User: The target is the large ribosomal subunit protein bL9 from an unclassified Planctomycetota bacterium, possibly just one domain of it.

Target sequence: MQVILMKDVEKLGSVGDVVDVTNGYARNYLLPRGLVALVSPAKVQEAQIRKKKEEGRRETEKKDLQSMAQGLAGQEFTLKAKATDEGKLFGSISPGVVTQELLRKGYTVEESAVALEENIKECGTYTVQLKFPHGVTAQIKLSVTKEE

Starting minibinder: PPAYERAGRQLMRDLVEIFRNEPNKEFAGHMFRPALSLLLRRAVEKDPSIEDAADRLEAELMAEFRRRIAQ

The two are predicted to dock like this:
């Protein structure tokens, strides 16, 4: 049975591909889930529109990430945290705390992008690497100081 | 309005305040778009039926953001 992919399907193909599958696989799995459609001029056109939209979204995402990484590169961000006079934090600085500070400055960064081997537990200056999709990276300096 | 629309409009207002003195208005747009897109994609994951409405809202809020930071 020939079907057109309406979404990317692992090990089967990409949106817009026309593939030959068993009738059972199409009828019992692919068609009910909207992953494929029977080949028709209308469905081919719809699949191409979806493919183009996804390609455009991916290109825009990469461009925005590159612009953000350029803006972040080498910048220093200051976090004030409750700490002892000896500089030990009462809590710790997690990737989530870092992303909240970046967002406050207008940088939308997912927690998974923040490369911390372990939470920061002391005041000091740290170099933090940010790893974004599409191989985009940036390094920031994070200054953790005692909150007065 | 739906929760995702209210959140998107609030995000727009917040970033307008952050970038109001930014001389590079195109850079401000590059910072706002991914934040808005992430918010809307998470909403679409929870309810795929809103995908077209979310796309229209994204275009609307990008235009409104650019208008506000130009002032």

How does this design sit?

Reply: Every structure and outcome here is a computational prediction, not an assay result. The binder's second helix makes most of the contacts: Phe27, His30, Met31, Arg33 and Pro34 lie along the target helix spanning Thr60 to Gly71, while Ala35, Leu38 and Arg42 meet a target loop at Thr108 and Glu110. From the first helix, Ile18 and Phe19 reach the target's Gly106. From the third, Glu51 and Asp55 pair with its Lys53.

User: Each round mutates the best design so far, the reference. Is the binder's Arg42→Lys variant predicted to bind worse?

Reply: No, about equally, so the reference stays. Lysine keeps the charge but loses the salt bridge to the target's Glu110. The binder's Arg41 also stops crowding the target's like-charged Arg57, which may compensate.

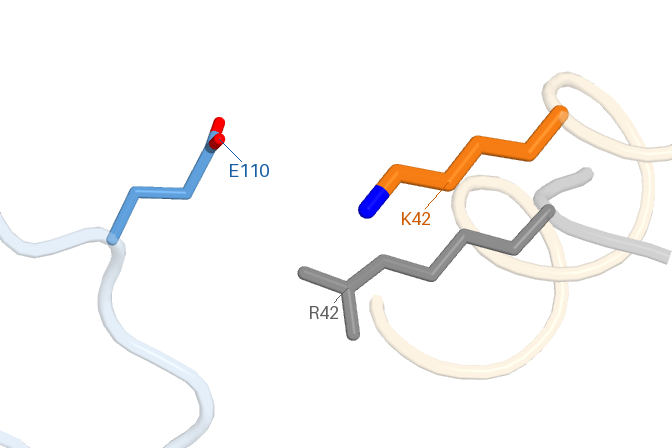
Arg42→Lys near Glu110, with the old side chain gray, the new one orange and target residues blue. Only one of the repeated predictions is pictured each time, with dashes for its possible hydrogen bonds; the description keeps to bonds found in a majority of the models.

User: Should I expect Met31→Phe, Arg33→Val and Arg41→Met together to boost binding?

Reply: No, expect a steep decline, with no reliable docking. Met31 lies against the target's Ser67, Met68 and Tyr107, where a rigid ring may not fit, and valine cannot replace Arg33's salt bridge to the target's Asp64. No single mutation can be blamed.

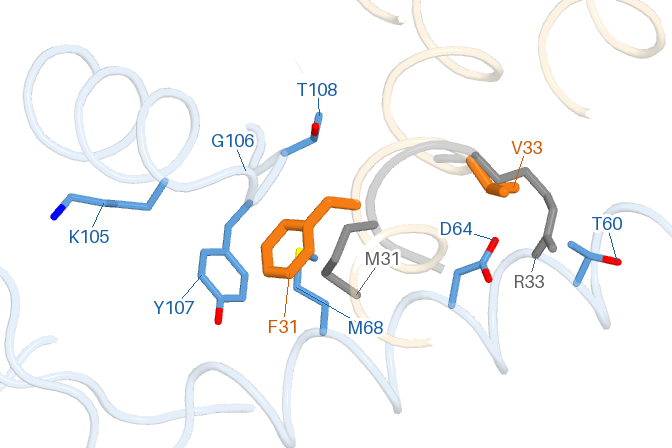
Arg33→Val and Met31→Phe laid onto the earlier pose, near the target's Asp64, Met68 and Tyr107.

User: Could Ala7→Lys, Asp14→Glu and Phe19→Leu weaken the interaction?

Reply: Unlikely; they are predicted to strengthen it, and this becomes the reference. Neither position 7 nor 14 holds a steady contact, before or after. Leu19 only grazes the target's Lys105 and Gly106, but the binder's Leu15 and Met31 now settle against Gly106, Met31 leaving Ser67 and Met68. Asp55 gains a salt bridge to the target's Arg57. The helices may seat better, though credit belongs to the set.

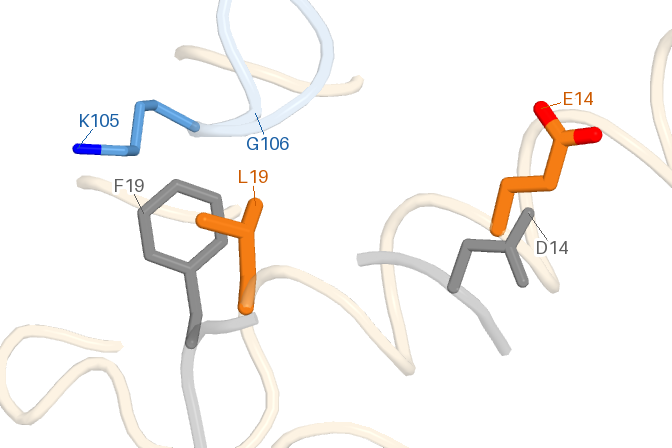
Phe19→Leu and Asp14→Glu, with the target's Lys105 and Gly106.

User: With Ile18→Arg, Leu19→Phe and Arg33→Tyr, is binding tightened or loosened?

Reply: Greatly loosened, by the look of the prediction, which finds no dependable placement. Arginine brings positive charge to where Ile18 rests on the target's Lys105, and tyrosine gives up the charge pairing with its Asp64. Either could hurt, as could the ring at 19.

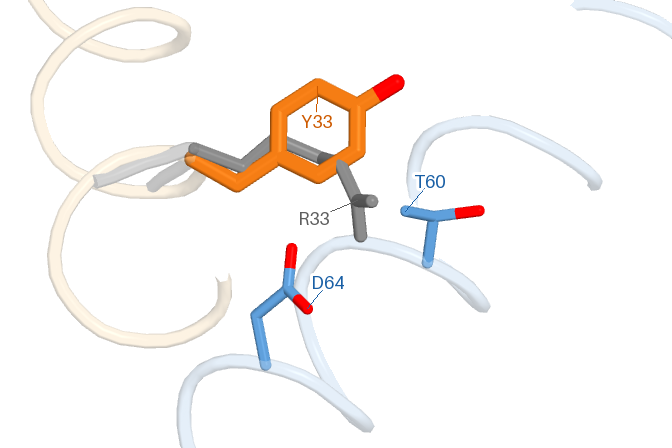
Arg33→Tyr laid onto the earlier pose, beside the target's Thr60 and Asp64.

User: Can you tell me whether Leu38→Gly, Arg42→Asp and Glu51→Ala improve or worsen binding?

Reply: They worsen predicted binding severely, leaving the pose uncertain. Glycine removes Leu38's packing on the target's Glu110, aspartate faces that residue with a like charge, and alanine drops an acid near several basic target residues. Their shares cannot be separated here.

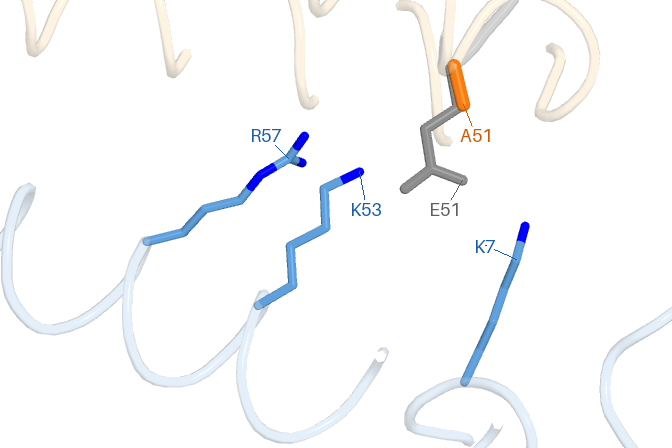
Glu51→Ala laid onto the earlier pose, near the target's Lys7, Lys53 and Arg57.

User: Is Leu19→Phe alone predicted to bind worse than the reference?

Reply: Yes, far worse. The ring presses on the target's Gly106, as does Ile18 now, while Met31 leaves Gly106 and regains the target's Met68. The extra bulk may disturb the fit against the loop. With Lys7 and Glu14 present, leucine clearly matters.

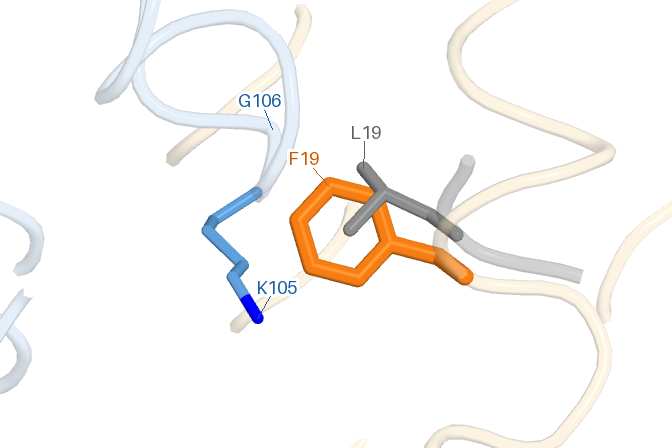
Leu19→Phe beside the target's Lys105 and Gly106.

User: Should I expect Ile18→Ala to boost binding?

Reply: No, expect a large drop and no settled pose. Ile18 leans on the target's Lys105, whose side chain is nonpolar for much of its length. Alanine is probably too short to supply that contact.

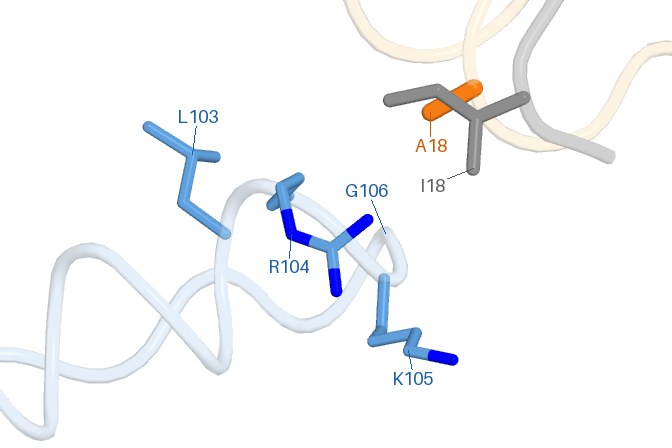
Ile18→Ala, with the target's Leu103 through Gly106.

User: Could Leu19→Glu weaken the interaction?

Reply: Yes, it likely weakens it greatly; no convincing complex emerges. An acid near the target's Lys105 sounds attractive, but Leu19 only brushes that residue and Gly106, and a charge may be costly in this nonpolar part of the binder.

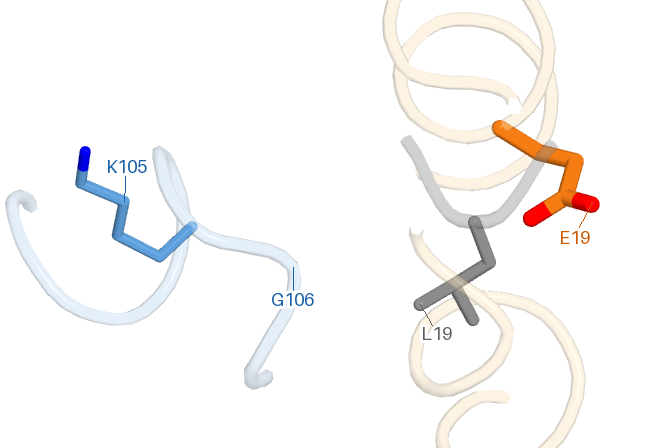
Leu19→Glu next to the target's Lys105 and Gly106.

User: With Leu19→Ile, is binding tightened or loosened?

Reply: Much loosened in the prediction, without a trustworthy pose. Leucine's faint contacts don't explain this. Isoleucine is equally large and nonpolar but branches nearer the backbone, so exact shape may be what counts.

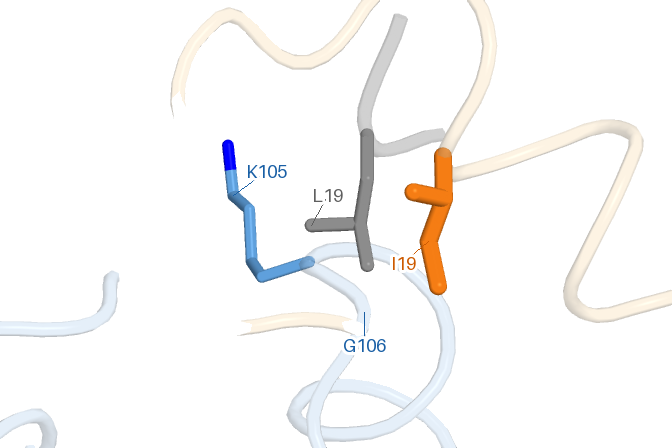
Leu19→Ile, with the target's Lys105 and Gly106.

User: Does Pro34→Lys improve or worsen binding?

Reply: It worsens computed binding sharply, and the binder finds no clear seat. Pro34 sits against the target's Asp64. Lysine offers an opposite charge, but may be too long for the space.

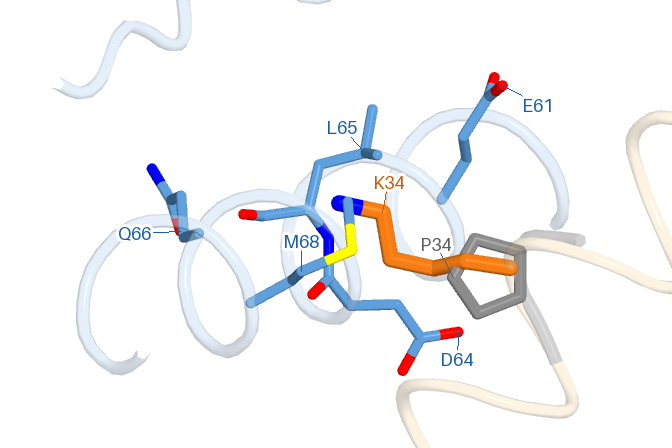
Pro34→Lys laid onto the earlier pose, near the target's Glu61, Asp64, Leu65 and Met68.

User: Is the variant with Leu38→Ile, Arg42→Gly and Glu51→Thr predicted to bind worse?

Reply: Yes, much worse, with its placement unresolved. It reshapes the packing on the target's Glu110, removes the salt bridge there and neutralizes position 51. Glycine may also destabilize the helix. Any of these could contribute.

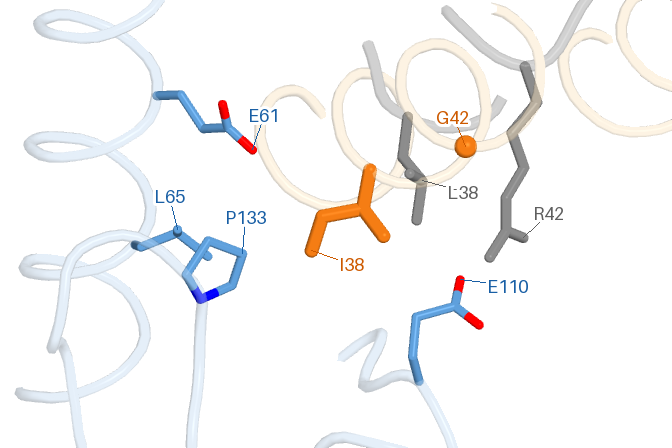
Leu38→Ile and Arg42→Gly near the target's Glu61, Leu65, Glu110 and Pro133.

User: Should I expect Ala35→Val to boost binding?

Reply: No, expect a major decline, without reliable docking. Ala35 nestles against the target's Thr108, probably leaving no room for a branched side chain.

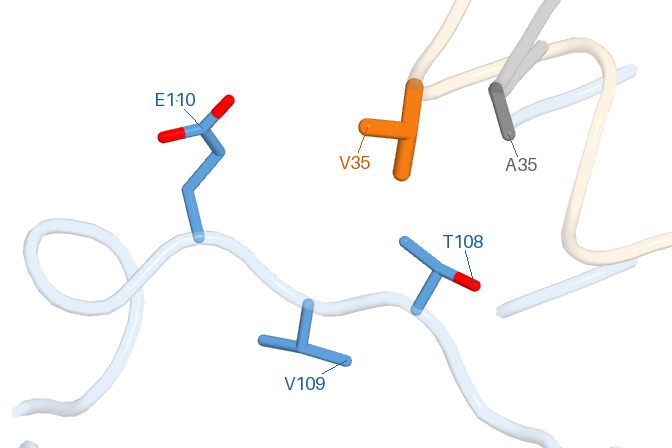
Ala35→Val beside the target's Thr108, Val109 and Glu110.

User: Could Met31→Lys weaken the interaction?

Reply: Yes, it likely weakens it. Lysine keeps methionine's contacts with the target's Gly106 and Tyr107 and adds a hydrogen bond to the backbone of Lys105, but the binder's Ile18 loses its hold on Lys105. The new bond apparently cannot repay that loss and the cost of a charge here.

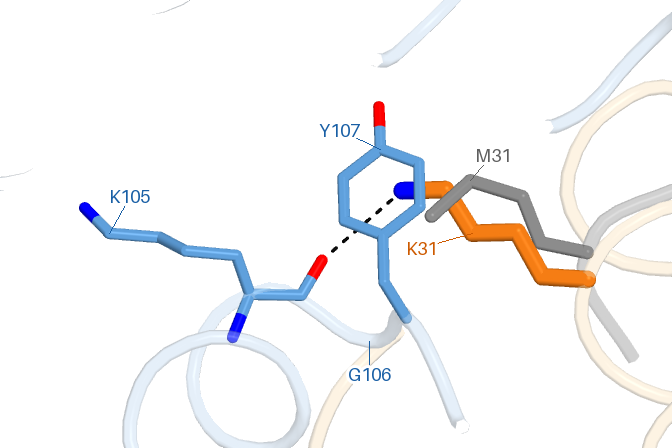
Met31→Lys against the target's Lys105, Gly106 and Tyr107.

User: With Glu51→Ala alone, is binding tightened or loosened?

Reply: Markedly loosened, by the look of the model, with no firm pose. Glu51 only skims the target's Lys7, Lys53 and Arg57, so longer-range attraction to these positive charges may be its role. This loss could by itself account for the earlier set containing Glu51→Ala.

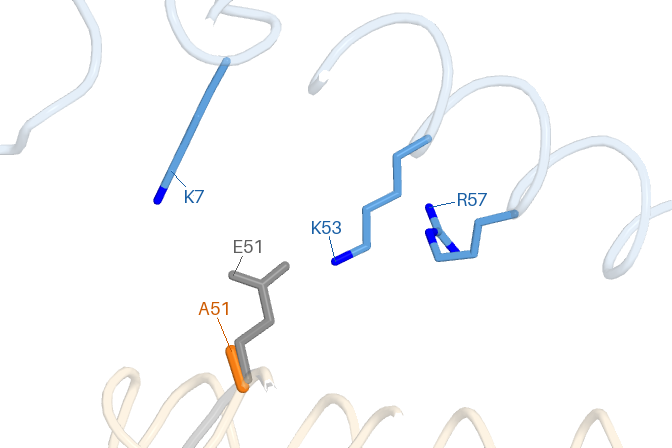
Glu51→Ala near the target's Lys7, Lys53 and Arg57.

User: Can you tell me whether Met31→Ala improves or worsens binding?

Reply: It worsens predicted binding greatly, leaving the arrangement in doubt. Alanine probably cannot reach the target's Gly106 and Tyr107. Taken with the lysine result, this suggests the position needs both length and nonpolar character.

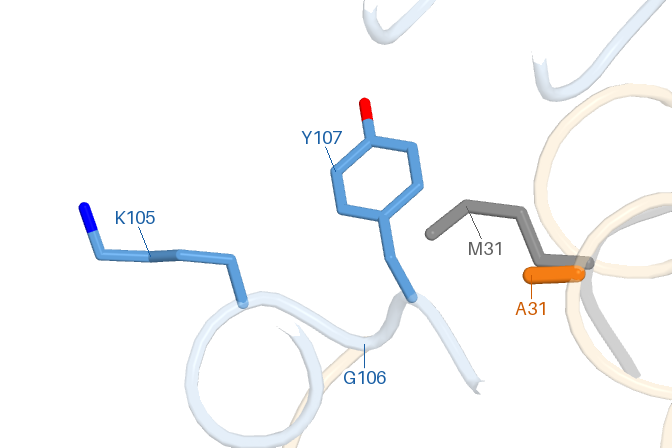
Met31→Ala laid onto the earlier pose, by the target's Lys105, Gly106 and Tyr107.

User: Is Pro34→Asn predicted to bind worse than the reference?

Reply: No, far better, and it becomes the reference. Where proline touches the target's Asp64, asparagine rests on Met68 and hydrogen-bonds to the backbone of Thr108, linking the target's helix and loop. The binder's His30 also gains contact with the target's Lys63. Removing proline may ease the helix, but lysine removes it too, so asparagine's compact polar side chain is the likelier reason.

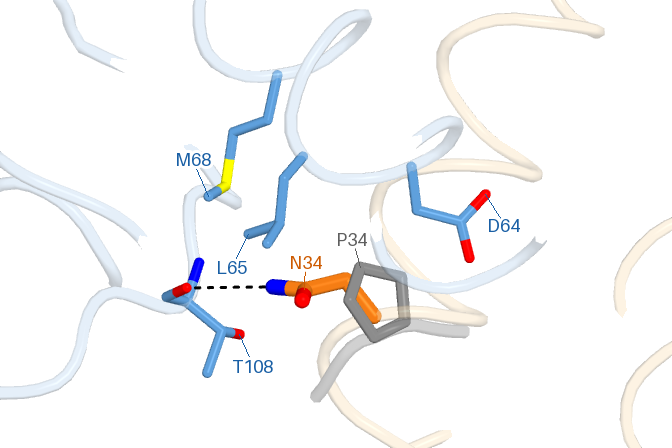
Pro34→Asn among the target's Asp64, Leu65, Met68 and Thr108.

User: Should I expect Asp55→Ile to boost binding?

Reply: No, expect a large decline. Asp55 forms a salt bridge with the target's Lys53, which isoleucine hardly touches. Losing that charge pairing is the probable cause.

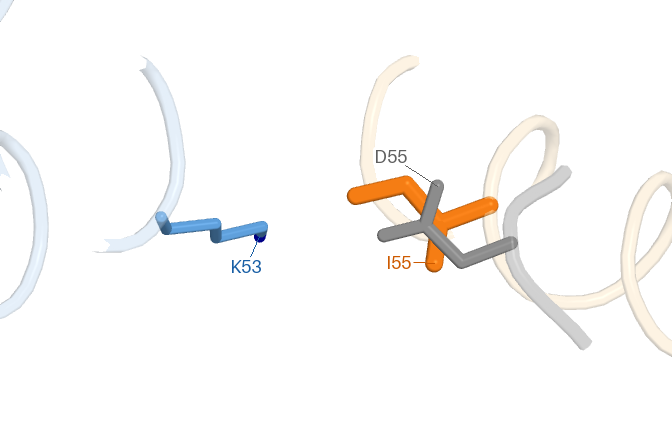
Asp55→Ile beside the target's Lys53.

User: Which design is best overall?

Reply: The one carrying Ala7→Lys, Asp14→Glu, Phe19→Leu and Pro34→Asn. It is predicted to bind far better than the start, with a confidently modelled interface.

Final sequence: PPAYERKGRQLMRELVEILRNEPNKEFAGHMFRNALSLLLRRAVEKDPSIEDAADRLEAELMAEFRRRIAQ

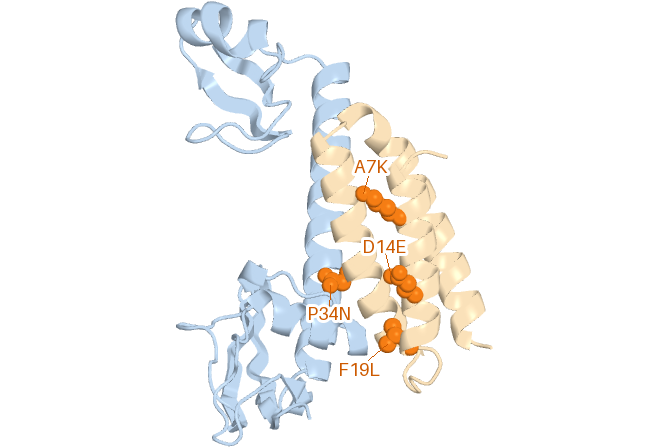
The whole final complex, with the target pale blue, the binder pale orange and side chains that differ from the start as orange spheres.

User: What does this target want from a binder?

Reply: The predictions favor closely fitted nonpolar side chains along the target's loop: Ile18 on Lys105, Leu19 nearby, the long, flexible Met31 on Gly106 and Tyr107, and the small Ala35 on Thr108. At binder position 34 they favor asparagine, which can bond to the loop's backbone. The target's basic patch around Lys53 calls for acids at binder positions 51 and 55.

The binder's Phe27, His30, Arg33 and Leu38 also carry the modelled interface, though none is mutated alone. Arg42 pairs with the target's Glu110, but lysine does about as well in the starting design.

The predictions disfavor trimming 18 or 31 to alanine, lysine at 31 or 34, valine at 35, and removing either acid. At 19, phenylalanine, glutamate and even isoleucine all fall well short of leucine, so a light contact is no sign that a position is free to change.